# A nanobody against an E2F/DP winged-helix domain

The target was the winged-helix DNA-binding domain of an E2F/DP family protein from a bony vertebrate. The site was a largely helical surface, bordered by loops and a strand.

Target sequence: HKIRSGVSGKLLPSETSLRSRCDTSLGLLTQKFADMLRHSPDGVLDLNVVCQKLGAPKRRVYDITNVLEGIKLIRKKSKSHIQWL

Starting nanobody: QVQLVESGGGVVQAGGSLRLSCAASGSDFRIFATAWYRQAPGNVRRLVAAILYVVGRTNYEDSVRGRFTISRDNAENTVSLQMNSLKPEDTAIYYCNVKGENLRTRNLFESWGQGTQVTVSS

Predicted structure:
């Protein structure tokens, strides 16, 4: 089964391929982020440590924290530290 | 594009209950967080309840805590707001808000429902 060049063949047709496309999803990163917070002293995280441990760019971490702050689940204690509310 | 379908609004007597529902539909997206906001006449839109979809952590406005419950259904991309012990001051247009990820572009998106009226008569 071959797809014409104008409609590039899907190189990710399997469940494994779909999982690879989702390996850096915000959902997965958020789950890991929440786990880090749950196990953190006093519920405080250093965002630099988060970026390092998750292997994620600061922008992606800020995507997460901006949403969490907007729905009042966290507060920023300082420029680089956040806490569960 | 992700489309939101809200339901469950209406008119109810004080002390009554209503259940709002918001279903997200579309392709290649994952819900990240959902929330209900409300706007009473002459006021700004305010957060009522929110849920971080992946882990189920919730937050509530103080005035509804203990009376309202936000919940999710991951299988159907649906969020609900159970509103018990309703008061006249709960009268407002309620809006569903979804923050999600476009799985093709990896970009965060936000979508709003059209709003549903809740009227609590004394």
């Amino acid at each position: 089964h071959k797809i014409r060049s104008g409609v590039s063949g899907k190189l990710l047709p399997s469940e494994t391929s779909l999982r690879s496309r989702c390996d850096t999803s915000l959902g997965l990163l958020t789950q890991k982020f929440a786990d880090m917070l749950r196990h953190s002293p006093d519920g405080v995280l250093d965002l630099n440590v988060v970026c390092q441990k998750l292997g994620a760019p600061k922008r992606r971490v800020y995507d997460i924290t901006n949403v969490l702050e907007g729905i009042k689940l966290i507060r920023k204690k300082s420029k680089s530290h956040i806490q569960w509310l | 594009q992700v489309q939101l379908v809200e339901s469950g609004g209406g008119v109810v007597q004080a002390g009554g209950s209503l259940r709002l529902s918001c279903a997200a539909s579309g392709s290649d997206f994952r819900i990240f967080a959902t929330a209900w906001y409300r706007q009473a006449p002459g006021n700004v839109r305010r957060l009522v309840a929110a849920i971080l979809y992946v882990v189920g952590r919730t937050n509530y406005e103080d005035s509804v805590r203990g009376r309202f419950t936000i919940s999710r259904d991951n299988a159907e991309n649906t969020v609900s707001l159970q509103m018990n012990s309703l008061k006249p001051e709960d009268t407002a247009i309620y809006y569903c808000n979804v923050k999600g990820e476009n799985l093709r572009t990896r970009n965060l998106f936000e979508s709003w429902g059209q709003g549903t009226q809740v009227t609590v008569s004394s």

Numbering runs sequentially along each chain, rather than by an antibody scheme. Every structure and outcome here came from modelling, and none was checked by experiment. Each candidate was built on the baseline, the best design so far, and its substitutions were kept only if it did better.

## The helical face and its rim

We began with A to G at position 33 in CDR1, L to V at 52 in CDR2 and L to P at 103 in CDR3. Predicted affinity fell. The pose shifted, G33 lost alanine's faint touch on target V67 and I71, and the shorter V52 traded target T30 for I71. Position 103 stayed out of contact.

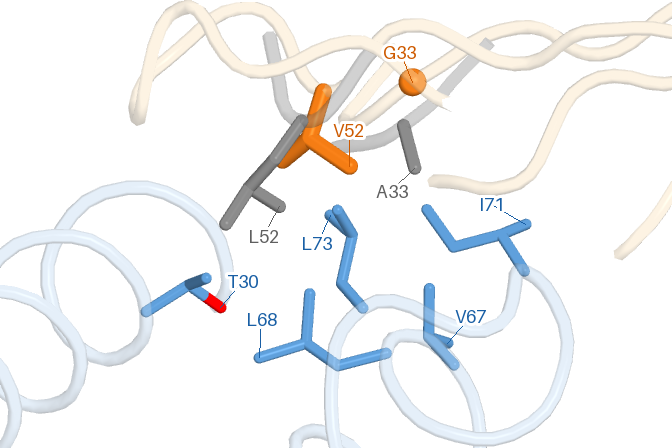
L to V at 52 and A to G at 33 near target T30, V67 and I71, with old side chains gray, new ones orange and target residues blue. In every panel, a dashed line is a polar contact in that particular model; some don't hold up in repeat predictions, and the text doesn't count them.

Next came R to S at position 30 in CDR1 and E to L at 110 in CDR3. The candidate was predicted to bind more tightly and became the baseline. S30 gave up a hydrogen bond to target S25, and neither new residue held a steady contact. Neighbouring packing rearranged, but the contacts did not explain the gain.

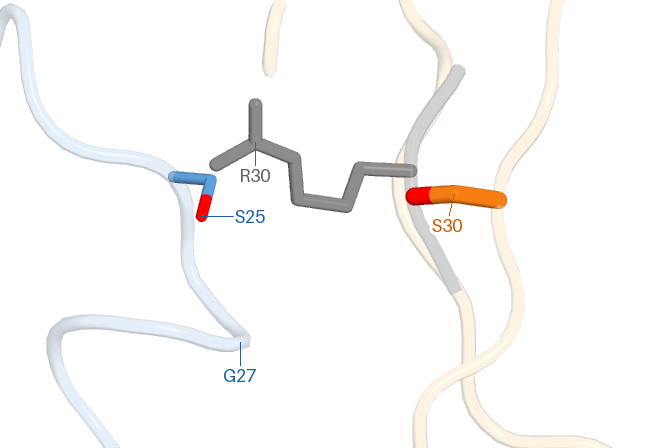
R to S at 30, beside target S25 and G27.

In CDR3, R to Q at position 106 and L to W at 108 were predicted to destabilize the complex greatly. Q106 exchanged contacts with target S25 and R60 for a hydrogen bond to D23's backbone. W108 met the same target residues as leucine, L26, D63 and V67, so its bulk bought no new partners.

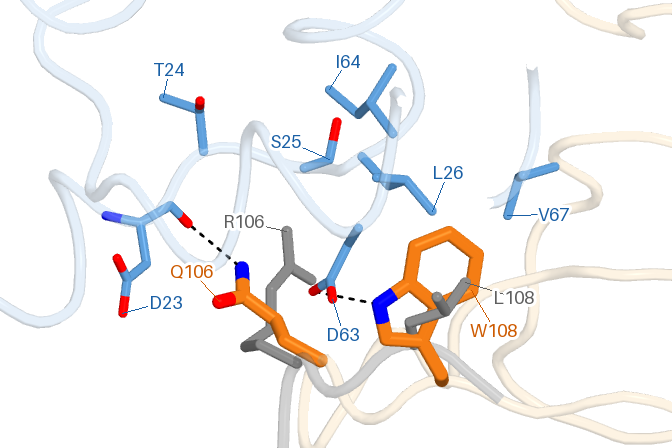
L to W at 108 and R to Q at 106, near target D23, L26 and V67.

With A to L at position 35 in CDR1 and L to I at 52, predicted affinity dropped steeply, and no reliable pose emerged. A35 had grazed target I71, while L52 had rested on target T30, L68 and L73. Added bulk or altered branching may have spoiled that fit.

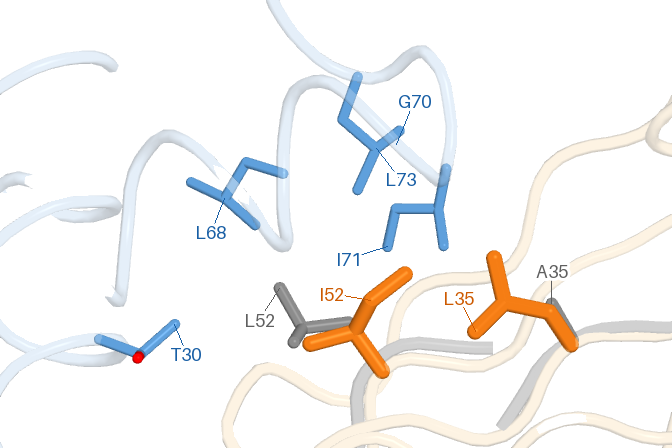
L to I at 52 and A to L at 35, overlaid on the earlier pose near target L68 and I71.

E to T at position 101 and N to Y at 107, both in CDR3, were predicted to impair binding severely. E101 had formed a salt bridge with target R60 and a hydrogen bond to L26's backbone. In a shifted pose, the short, neutral threonine bonded to target G27's backbone instead, while Y107 reached target K2. Losing the charge pair was a plausible cost.

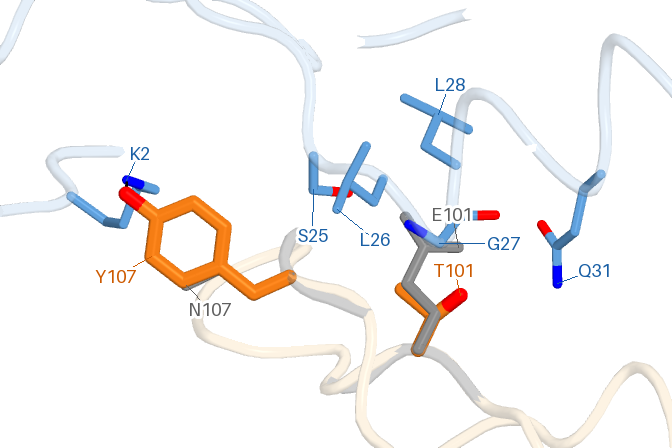
E to T at 101 and N to Y at 107, in the new pose near target K2, L26 and G27.

We then saw V to I at position 54 in CDR2 with R to V at 106, a candidate predicted to bind more weakly. I54 kept target G27 and Q31 but lost T30. V106 removed a positive charge near target R60, but also the backbone hydrogen bond to it, and made no lasting contact.

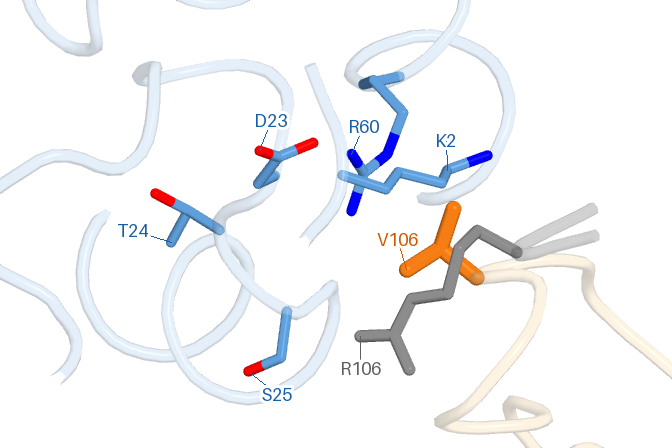
R to V at 106, near target S25 and R60.

## CDR2 and the neighbouring loops

A to T at position 50 and T to V at 58, both in CDR2, sent predicted affinity sharply down. The nanobody adopted a different pose, losing A50's packing on target I71 and T58's light touch on target L73. Threonine may have been too large for alanine's place.

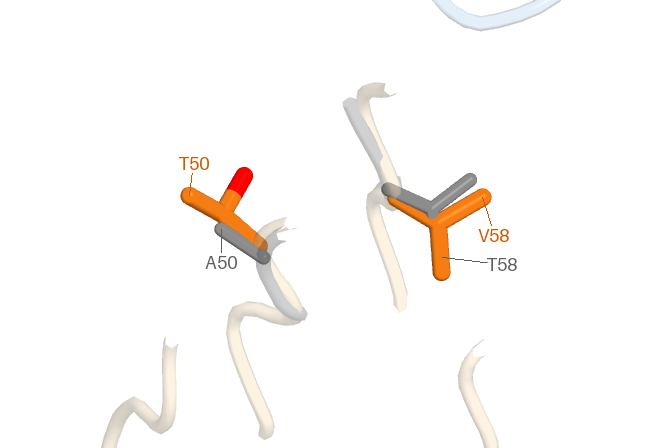
T to V at 58 and A to T at 50 in the new pose, with no target residue close enough to draw.

Another candidate combined A to V at position 50, L to V at 52 and L to H at 108. It was predicted to bind far more weakly, and its placement was uncertain. All three original side chains had packed against hydrophobic target residues, including I71, L68 and V67, so the blame could not be assigned.

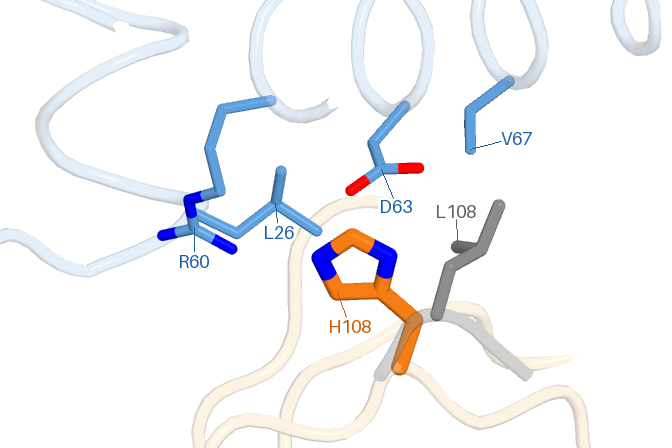
L to H at 108, near target L26, D63 and V67.

F to I at position 32 in CDR1, Y to N at 53 in CDR2 and R to F at 106 were predicted to stabilize the complex, giving a new baseline. I32 kept target L26 and V67 and swapped G27 for T30, while binder A33 settled against target I71. N53, like the tyrosine, made no steady contact. F106 only brushed the target, but may have relieved repulsion from its R60. Charge removal alone could not explain the gain, since candidates with Q or V there had lost ground.

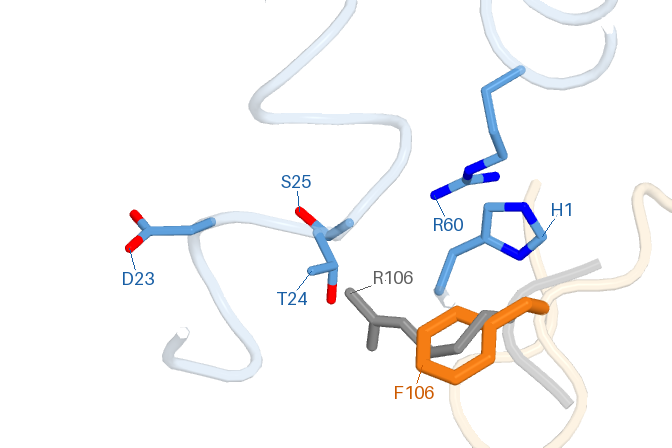
R to F at 106, near target T24 and R60.

Predicted affinity fell with L to I at position 52 and V to H at 55 in CDR2. I52 lost target T30. H55 gave up packing on target Q31 and formed hydrogen bonds to D35 and R38. Such bonds compete with water, and apparently did not repay the lost packing.

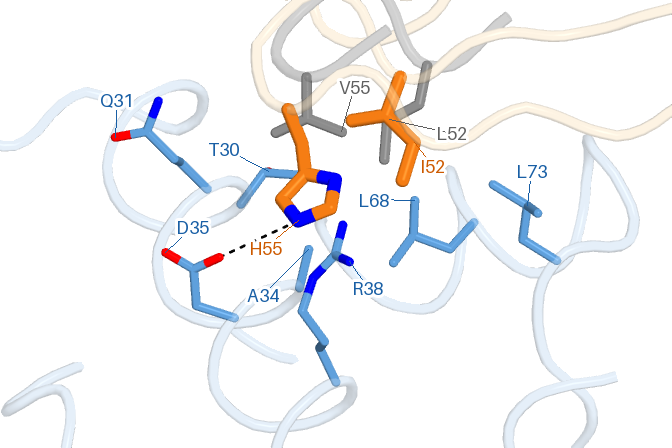
L to I at 52 and V to H at 55, near target T30, D35 and R38.

I back to F at position 32, together with F to G at 106, was predicted to impair binding. F32 added target I64 to its contacts and G106 restored the backbone hydrogen bond to target R60, yet binder A33 lost target I71. Glycine's flexibility may also have cost something.

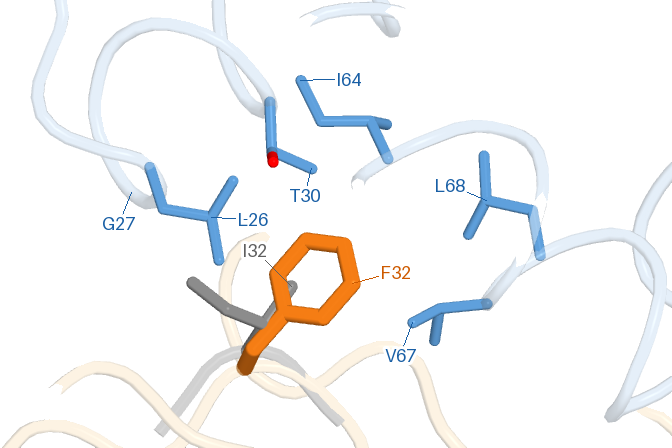
I to F at 32, among target L26, T30, I64 and V67.

## The surface around target I71 and the outer loops

With R to E at position 57 in CDR2 and K to Y at 99 in CDR3, predicted affinity rose, and both substitutions joined the baseline. E57 packed on target L73 and W84 as arginine had, and its charge may have suited nearby target R38. Y99 extended lysine's contact with target V67 across G70 and I71, a nonpolar patch suited to a flat ring. Framework residue Y37 gained a hydrogen bond to target G70's backbone.

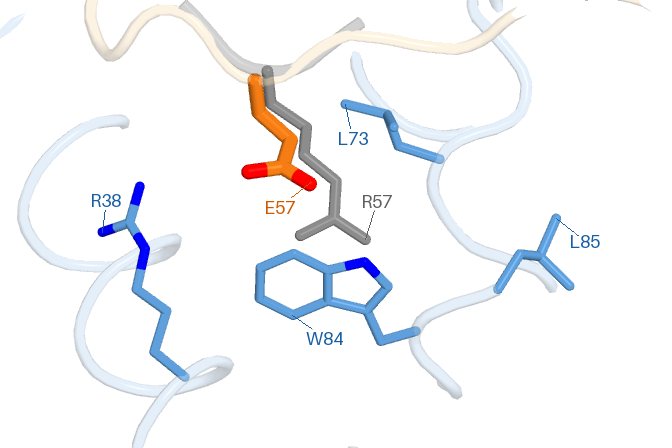
R to E at 57, near target R38, L73 and W84.

N to G at position 102 and N to R at 107 in CDR3 left predicted affinity essentially unchanged, so the baseline stood. Neither position engaged the target steadily, before or after.

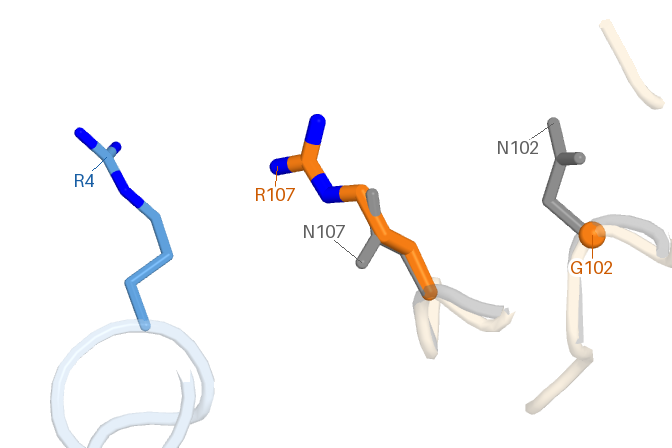
N to R at 107 and N to G at 102, in the new pose with target R4.

V to E at position 54 and Y to L at 99 were predicted to destabilize the complex markedly. The charged E54 abandoned valine's packing on target G27 and T30, and L99 reached only target V67. Binder E57 gained a salt bridge with target R38 but left L73, and the new bridge evidently could not compensate.

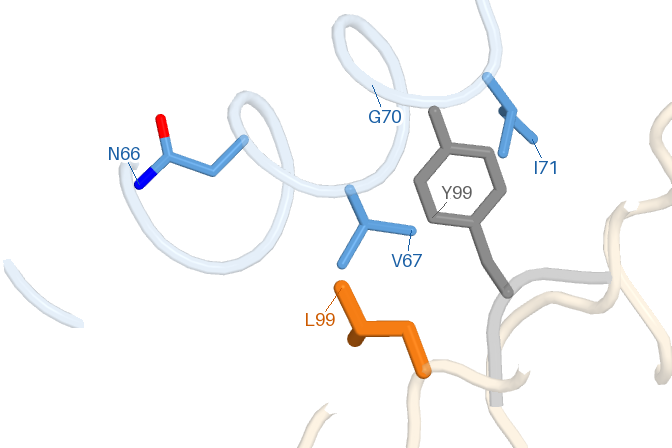
Y to L at 99, beside target V67, G70 and I71.

For D to H at position 28 in CDR1 and L to E at 103, predicted binding was about the same, and neither was kept. Both positions remained off the interface, which probably explained the tolerance.

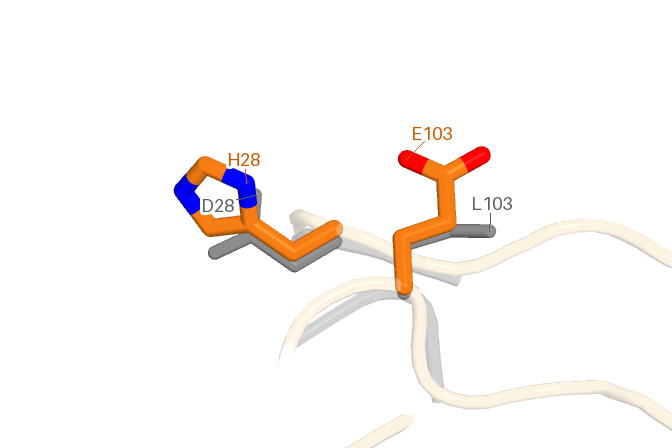
L to E at 103 and D to H at 28, with no target residue near enough to show.

L to Y at position 52 and V to N at 55 caused a large fall in predicted affinity, with no dependable pose. L52 had nestled among target T30, L68, I71 and L73, where tyrosine was probably too bulky. Asparagine put a polar group where valine had packed on target Q31 and A34.

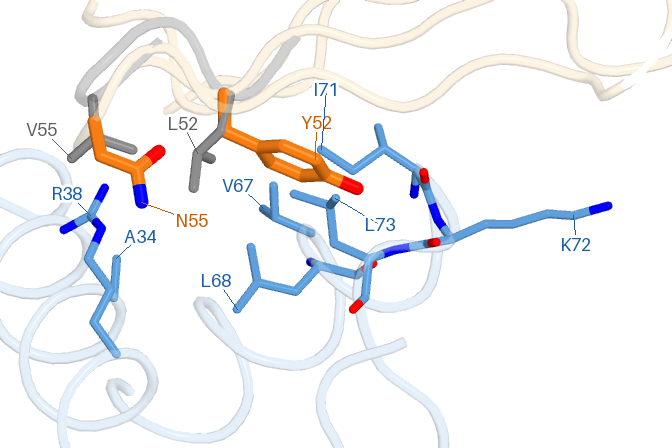
L to Y at 52 and V to N at 55, overlaid on the earlier pose near target A34, L68 and L73.

N to A at position 59 in CDR2, E to R at 101 and F to S at 106 were predicted to weaken binding greatly, and the complex could not be modelled with confidence. Alanine could not make N59's hydrogen bonds to the backbone of target I71 and K72, and R101 would likely repel target R60. F106 had made only glancing contacts.

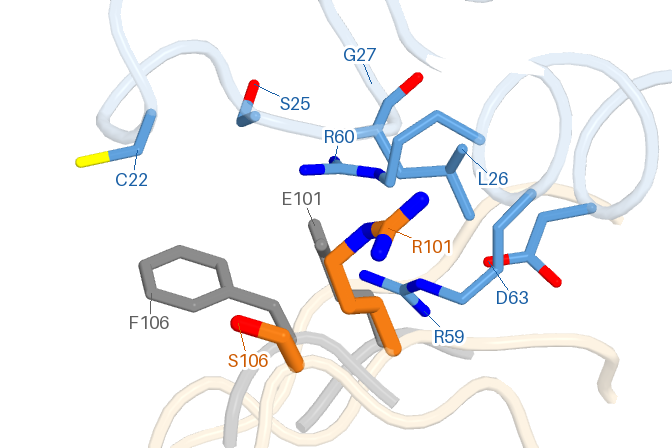
E to R at 101 and F to S at 106, overlaid on the earlier pose near target L26 and R60.

The candidate with A to K at position 33 and Y to A at 99 was predicted to bind much more weakly. K33 reached target V67 as well as I71, putting a charged residue against a hydrophobic patch. A99 kept only target V67, and binder Y37 lost its hydrogen bond.

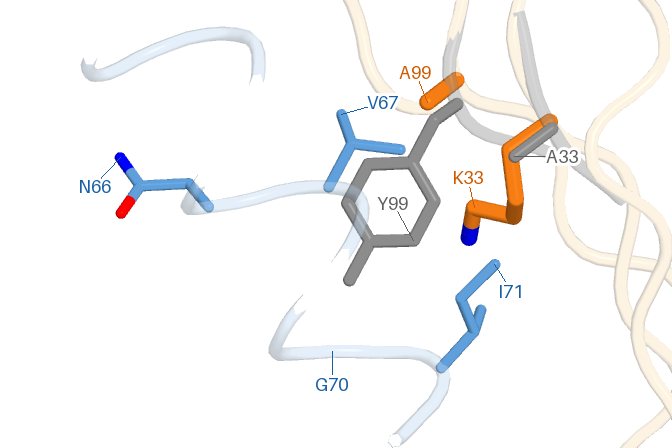
Y to A at 99 and A to K at 33, near target V67, G70 and I71.

## The interface as a whole

The best design carried S30, I32, N53, E57, Y99, F106 and L110. It was predicted to bind far more tightly than the start, with a confidently modelled interface.

Final nanobody: QVQLVESGGGVVQAGGSLRLSCAASGSDFSIIATAWYRQAPGNVRRLVAAILNVVGETNYEDSVRGRFTISRDNAENTVSLQMNSLKPEDTAIYYCNVYGENLRTFNLFLSWGQGTQVTVSS

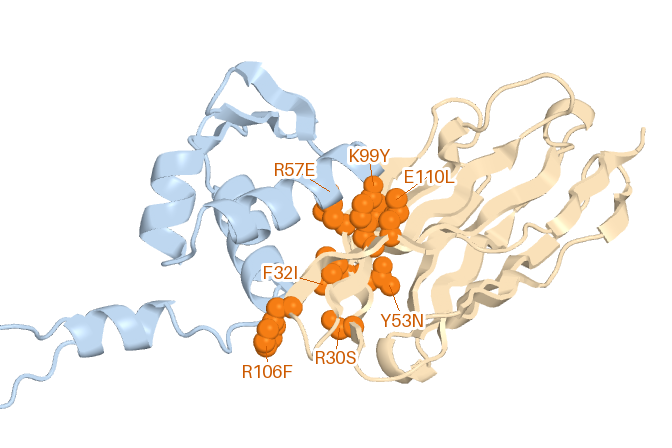
The final complex, with the target pale blue, the binder pale orange and side chains changed from the start as orange spheres.

Because substitutions came in groups, individual credit remained an inference. The predictions favored close hydrophobic packing on target L26, T30, V67, L68, I71 and L73: binder I32 and L108, leucine at 52, small alanines at 33 and 50, and an aromatic ring at 99. Valines suited 54 and 55, against the helix bearing target Q31. Around that core, they favored N59 and Y37 bonding to the target backbone, E57 lying on target W84, and an acid at 101 facing target R60, with phenylalanine nearby at 106. They argued against crowding or reshaping 50 and 52, shrinking 99, placing charges at 33 or 54, and giving up the salt bridge from 101.